Tuning a nanobody against a GyrI-like protein

The target is a GyrI-like small molecule binding domain-containing protein from Lactobacillus.

Target sequence: MLKNRLKIFQQILPTKATNTPKYQLPINYYDPEGSMVGTYSGINLAANETITHHQLKRFINIHLPENYEVFPYFAYPKENITCENLPDEIMITIRLSN

Starting nanobody, numbered sequentially rather than by an antibody scheme: QVQLVETGGGLVQPGGSLRLSCTASGFTSPIFLMRWVRQAPGKGLEWLSGIIVDPGVPTYADSVKGRFTISRDNAKNTLYLQMNSLQPDDTAVYFCAALVPGPRRGGRPPVGVDYWGQGTQVTVSS

The predicted pose of the binder on its target:
């Protein structure tokens, strides 16, 4: 069955003196069949923070599910991430190692 | 109105070839992964082949490597499956599926959304 999804409004949370608002950026790992194999939800971006694409590539590789590798020739993200271009998720195609 | 429409199915003799098409329309988010899945009579779903849309990396089940070829025409937003050397056990309904990024939902990580076509029948018979 086809499912329709509600639009989610992305908002920058207000900053308080003792707390910096953070925007979660999950990395989701999919097999070539389209099933999610794993997720990493530890990236939390502050409003004035940038994640470089080099840092993002390191996060992707460090948090691969056990016994998996990034699919050969997969195009890693090439853009730095800020709150202005924050995607809903980073999607990575993976396969079993060996 | 998101749609995936498969065409190109039909009746073919053993050893024959068919080319399936799947046209995607109405998508507002970039498609991440497209694939072909089939269901033979009385059997479960069998994944055949997929394509990682950017930069167009194909993947294949071992059972169809060398016989089936997946490709995509980005300008037409159309996925293809060229099927060669067809045999009676290739008889099935063939589905196109597309995975797109999912929206954020309350503090939970988003999960990709799968869309499926209606399927097209392929029958391989003498």
């Amino acid at each position: 069955m086809l499912k329709n999804r509600l639009k989610i409004f992305q908002q920058i949370l207000p900053t308080k003196a003792t707390n910096t608002p953070k925007y979660q950026l999950p990395i989701n790992y999919y097999d070539p069949e389209g099933s999610m194999v794993g997720t990493y939800s530890g990236i939390n971006l502050a409003a004035n923070e940038t994640i470089t694409h080099h840092q993002l590539k390191r996060f992707i590789n460090i948090h691969l599910p056990e016994n998996y590798e990034v699919f050969p020739y997969f195009a890693y993200p090439k853009e730095n991430i800020t709150c202005e271009n924050l995607p809903d998720e980073i999607m990575i195609t993976i396969r079993l190692s060996n | 109105q998101v749609q995936l429409v498969e065409t190109g199915g039909g009746l073919v003799q053993p050893g024959g070839s068919l080319r399936l098409s799947c046209t995607a329309s109405g998508f507002t988010s970039p498609i991440f992964l497209m694939r072909w899945v089939r269901q033979a009579p009385g059997k479960g779903l069998e994944w055949l082949s997929g394509i990682i849309v950017d930069p167009g990396v194909p993947t294949y089940a071992d059972s169809v490597k060398g016989r089936f070829t997946i490709s995509r025409d980005n300008a037409k937003n159309t996925l293809y499956l060229q099927m060669n050397s067809l045999q009676p056990d290739d008889t099935a309904v063939y589905f196109c599926a597309a995975l797109v990024p999912g929206p954020r939902r309350g503090g939970r990580p988003p999960v990709g959304v799968d869309y499926w076509g209606q399927g097209t029948q392929v029958t391989v018979s003498s």

All structures and effects described here are predictions, and none rests on measured binding.

What happens when the binder takes P101→Y and G107→T in CDR3? The pair is expected to hurt. P101 rests against target E89 and M91, while G107 only grazes target Q24. The mutant cannot be placed reliably, so contacts do not reveal which mutation is responsible.

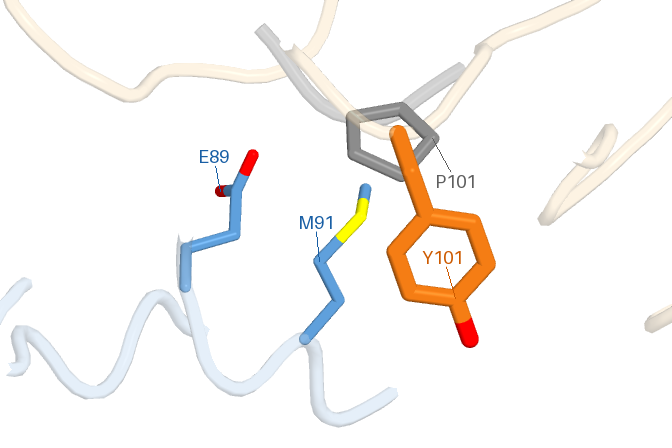
P101→Y beside target E89 and M91, with the old side chain gray, the new one orange and target residues blue. The close-ups each come from a single predicted structure, whose polar contacts are dashed; the description keeps to bonds found in a majority of the models.

How does the binder fare with L33→N in CDR1 and V113→W in CDR3? This mutant is predicted to be harmful. L33 lies against target P32, and V113 has no regular partner. The new pose is uncertain; either the loss of a nonpolar contact or the bulk of tryptophan could be to blame.

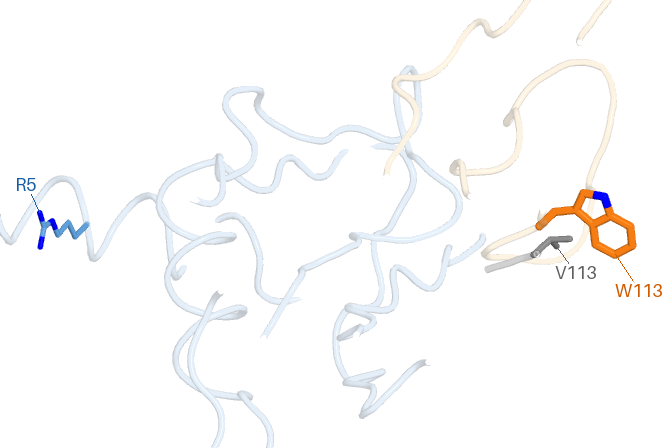
V113→W with target R5.

Does R105→G in CDR3 matter? It is predicted to be harmless but brings no gain, so the start remains the running best. Neither residue makes lasting contact with the target, which may explain the tolerance, although binder P101 loses its contact with target E89.

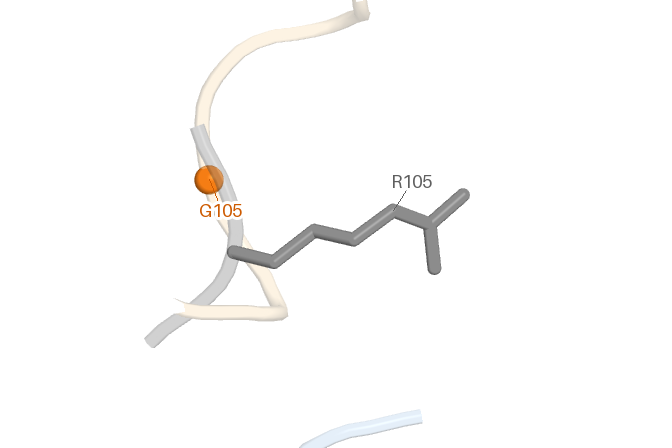
R105→G, with the old binder laid onto the new pose and no target residue near enough to draw.

What about L99→M with G102→Y, both in CDR3? Together they are expected to hurt. L99 sits among target Y30, G34 and M91, and the backbone of G102 hydrogen-bonds to target E89. Longer side chains may fit poorly here, but no dependable pose confirms it.

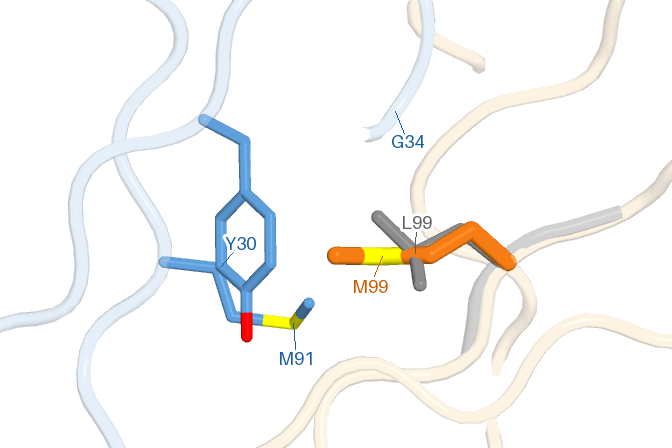
L99→M laid onto the earlier pose, near target Y30, G34 and M91.

What does R35→L do in CDR1? The mutation is predicted to be harmful. R35 leans on target E33 and hydrogen-bonds to its backbone. The mutant's placement is unresolved, but a leucine side chain cannot donate that bond, a plausible reason for the loss.

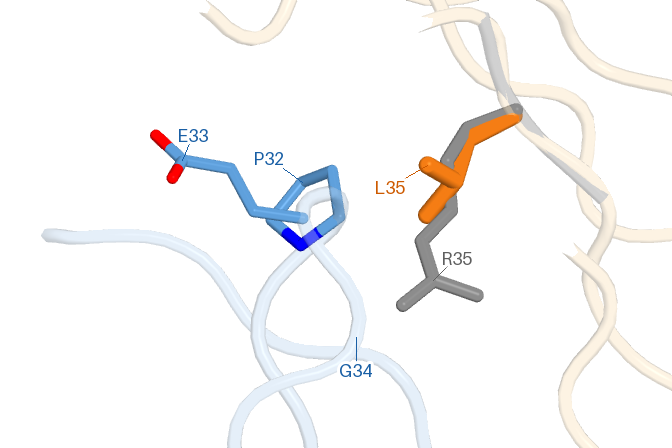
R35→L laid onto the earlier pose, near target P32, E33 and G34.

And if the binder takes R35→N along with L99→V? That is also expected to hurt, and no clear pose emerges. The shorter side chains may fail to reach target E33 from position 35, and target Y30, G34 and M91 from position 99. Their effects cannot be separated.

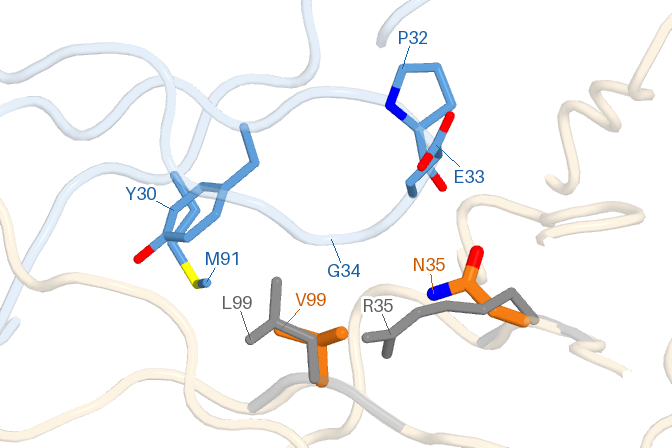
L99→V and R35→N laid onto the earlier pose, with target Y30, P32, E33, G34 and M91.

What follows from I52→L in CDR2 with V113→I in CDR3? The combination is predicted to be harmful. I52 nestles against target F71, F74 and T93, whereas V113 makes no steady contact. That points tentatively to position 52, though the mutant's geometry is too uncertain to tell.

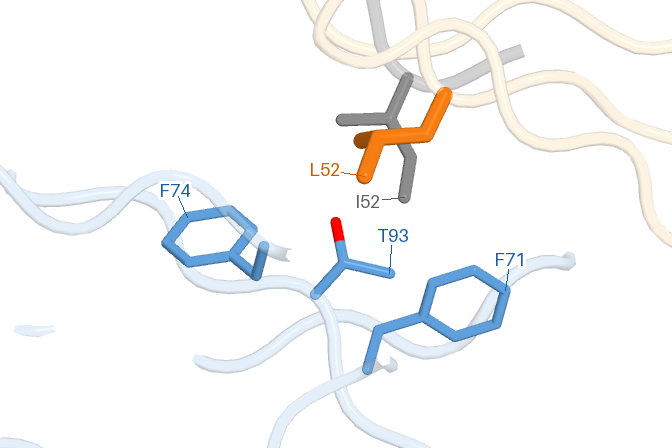
I52→L among target F71, F74 and T93.

How does P103→S in CDR3 turn out? It is expected to help, and the mutant becomes the running best. Proline and serine both merely brush target D88. Elsewhere, binder F32, P101 and P109 lose their packing against target Y30, E89 and P26, respectively. These contacts do not explain the gain; perhaps serine lets the loop relax.

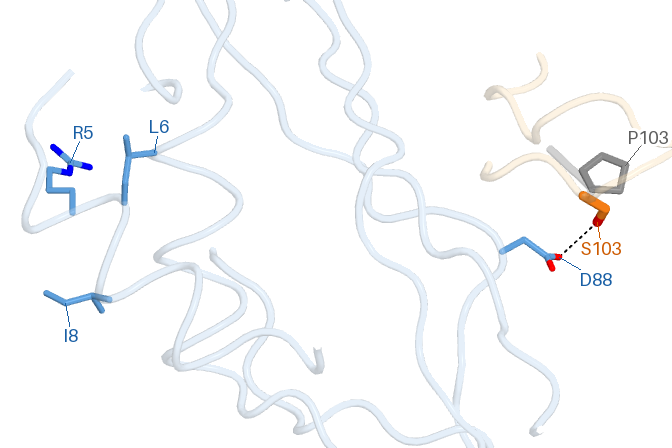
P103→S with target R5, L6, I8 and D88.

With S103 in place, what does V111→G do to CDR3? The mutation is predicted to be harmful. Either residue only skims target N28, Y30, M36 and E89. Binder F32 and P101 regain their contacts with target Y30 and E89, while binder P110 loses its own with E89. The contacts give no clear cause, though glycine may loosen the loop here.

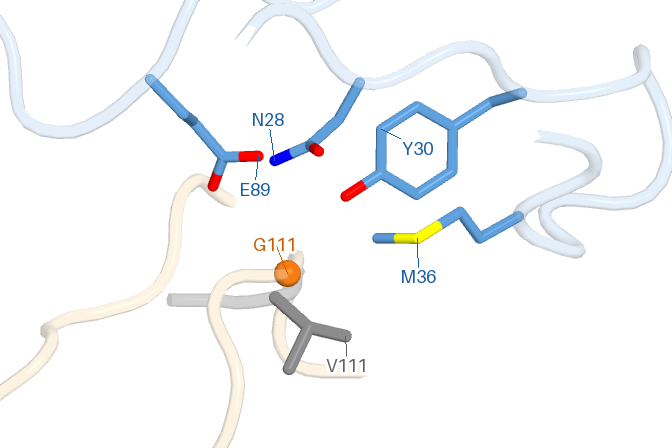
V111→G near target N28, Y30, M36 and E89, with the old binder laid onto the new pose.

What is the effect of an aromatic ring in CDR1, through R35→F? It is expected to hurt badly, and leaves no trustworthy pose. Phenylalanine cannot supply arginine's hydrogen bond to the backbone of target E33. Together with the leucine and asparagine mutants, this suggests that the site needs both reach and a donor.

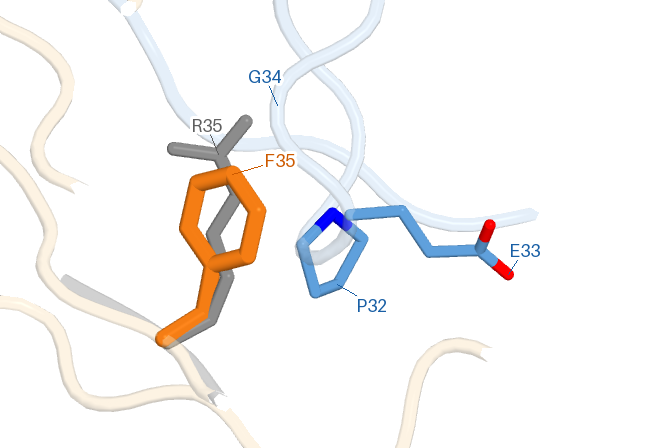
R35→F laid onto the earlier pose, beside target P32, E33 and G34.

How does the running best respond to I52→L alone? The swap is predicted to be harmful. Leucine keeps the contact with target T93 but gives up F71 and F74, and binder V57 parts from target Y73. A new contact between binder V111 and target M36 does not compensate. Isoleucine's branching close to the backbone probably fits this aromatic patch better.

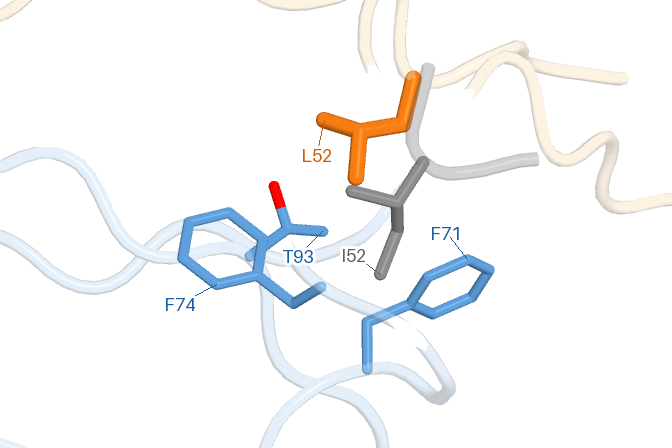
I52→L facing target F71, F74 and T93.

What if CDR3 receives G102→N and R104→N? The two are expected to hurt. Position 102 keeps its backbone hydrogen bond to target E89. R104 hydrogen-bonds to the backbone of target Q24 and forms a salt bridge with target D88, whereas the short, neutral N104 just rests on D88. Binder P110 also loses its packing on target D88 and E89, while binder V111 gains target M36. Losing arginine is the likelier cause, but it is not isolated.

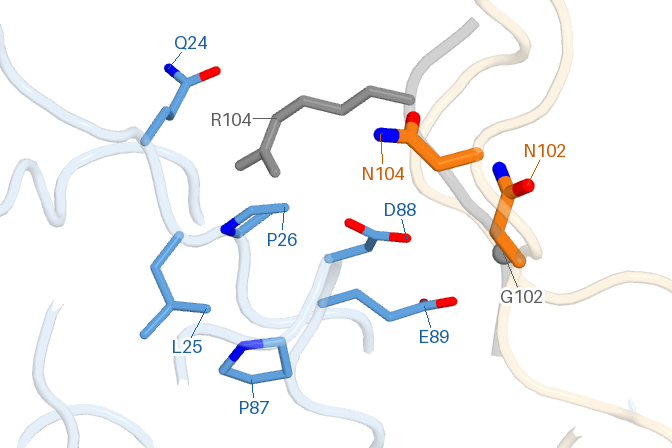
R104→N and G102→N with target Q24, L25, P26, P87, D88 and E89.

Where do L33→P and R104→M leave the binder? They are predicted to be very harmful, with no reliable pose. Proline could distort the backbone where L33 meets target P32, and methionine cannot reproduce arginine's polar links to target Q24 and D88. Either or both may matter.

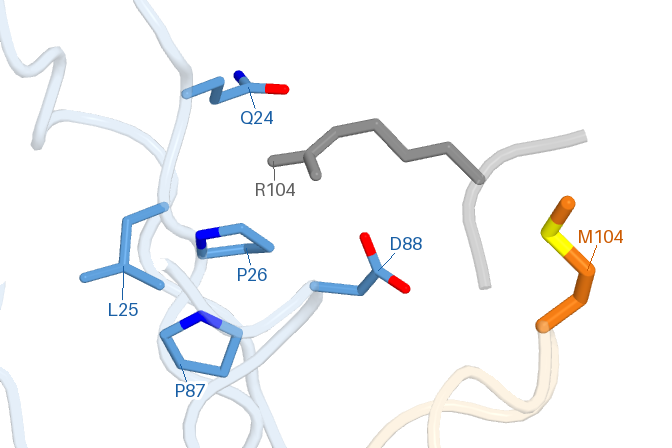
R104→M laid onto the earlier pose, near target Q24, L25, P26, P87 and D88.

What comes of pairing I52→L with G56→D in CDR2? This mutant is expected to hurt. Position 56 has no steady partner before or after. L52 holds target F71 and T93 but loses F74; again binder V57 leaves target Y73 and binder V111 picks up target M36. The repeated pattern suggests that leucine's shape is the trouble.

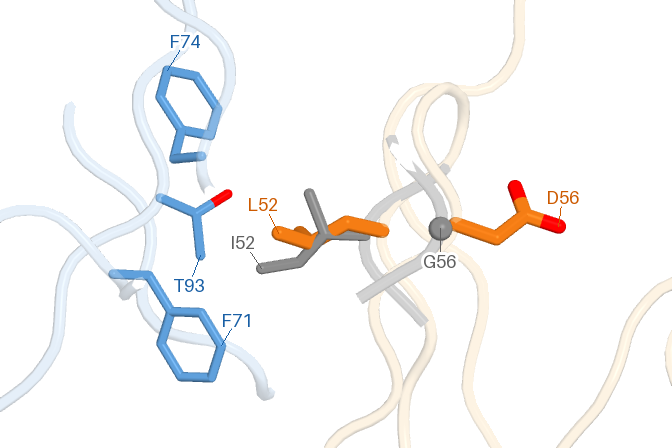
I52→L and G56→D with target F71, F74 and T93.

How do D54→K in CDR2 and P110→G in CDR3 perform? They are predicted to be helpful, and both join the running best. D54 grazes target A75, and K54 grazes both F74 and A75. G110 gives up proline's packing on target P26, D88 and E89 but keeps the backbone hydrogen bond to target N28. Its neighbors P109 and V111 now settle against target P26 and M36. A more flexible loop or the charge reversal could underlie the gain.

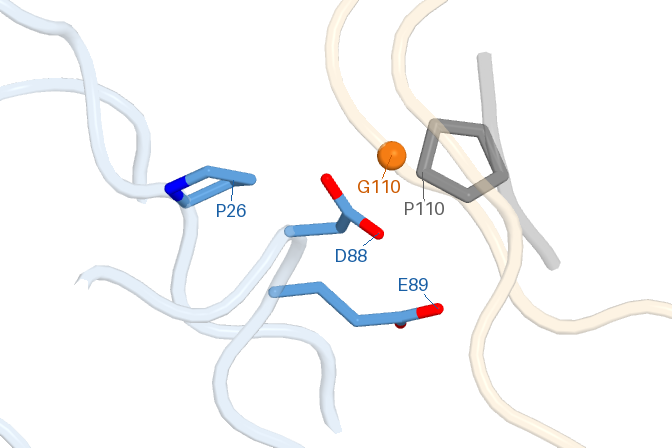
P110→G beside target P26, D88 and E89.

What do G102→M and P109→W bring to this CDR3? The pair is expected to hurt. M102 retains the backbone bond to target E89, W109 covers target Q24 as well as P26, and binder P55 gains target Y73. However, binder R104 loses its hydrogen bond to the backbone of target P87 and its salt bridge with target D88. The added bulk may buy packing at the cost of more valuable polar contacts.

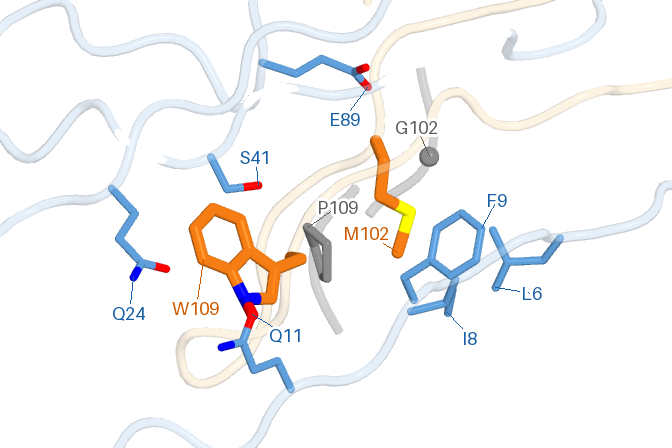
P109→W and G102→M with target L6, I8, F9, Q11, Q24, S41 and E89.

What does the binder mutation V111→T change? It is predicted to be harmless, with no real benefit, and the running best stays as it is. Threonine resembles valine in shape and likewise lies against target M36. Given the glycine result, a small branched side chain may be what counts here.

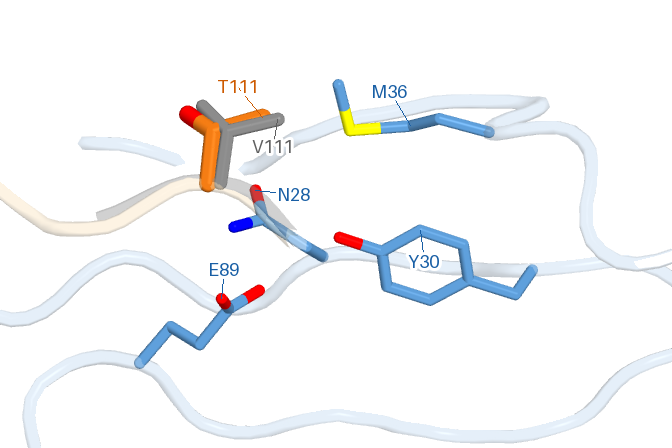
V111→T with target N28, Y30, M36 and E89.

And V111→T together with T59→V in CDR2? This combination is expected to help and becomes the running best. V59 keeps threonine's contacts with target P32 and F71, while T111 now only skims target N28, Y30, M36 and E89. Since V111→T alone makes little difference, T59→V probably supplies the gain, at least in this pairing: a methyl should suit those nonpolar rings better than a hydroxyl.

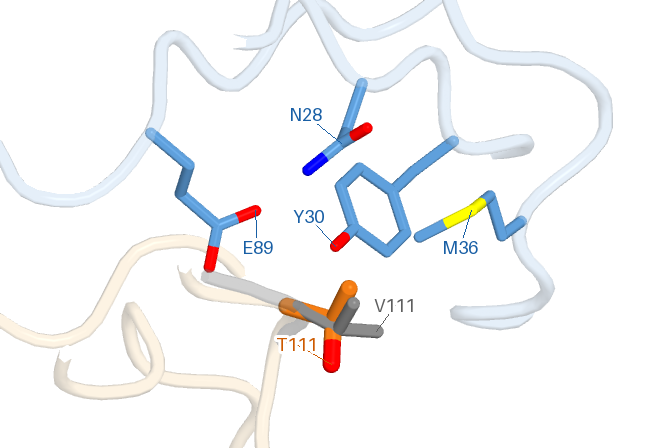
V111→T near target N28, Y30, M36 and E89.

The best design overall carries D54→K, T59→V, P103→S, P110→G and V111→T. It is predicted to be far better than the start, with moderate confidence in its modelled interface.

Final sequence: QVQLVETGGGLVQPGGSLRLSCTASGFTSPIFLMRWVRQAPGKGLEWLSGIIVKPGVPVYADSVKGRFTISRDNAKNTLYLQMNSLQPDDTAVYFCAALVPGSRRGGRPGTGVDYWGQGTQVTVSS

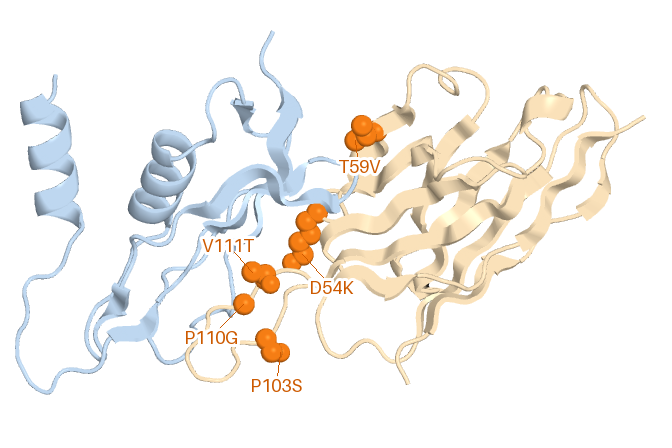
The whole final complex, with the target pale blue, the binder pale orange and side chains that differ from the start as orange spheres.

The predictions favor a binder that covers the target's nonpolar surface with closely fitting side chains. Binder F32, L99 and P101 gather around target M91, and binder I52, V57 and V59 around target F71. Isoleucine is preferred to leucine at 52, and valine apparently to threonine at 59. At target P32 and E33, binder L33 and framework W47 provide packing, while position 35 favors arginine, a long donor that reaches the target backbone.

In CDR3, the predictions favor keeping R104, which hydrogen-bonds to the backbones of target Q24 and P87. The binder's own backbone also carries the interface, with G102 bonding to target E89, G110 to target N28 and D88, and G112 to target Y30 and E89. Serine suits binder position 103, and valine or threonine suits 111. The binder changes to avoid are replacing R35, leucine at 52 and glycine at 111. Replacing L33, L99 or R104, or enlarging P101, G102 or P109, also looks unfavorable, though that evidence comes only from paired mutations.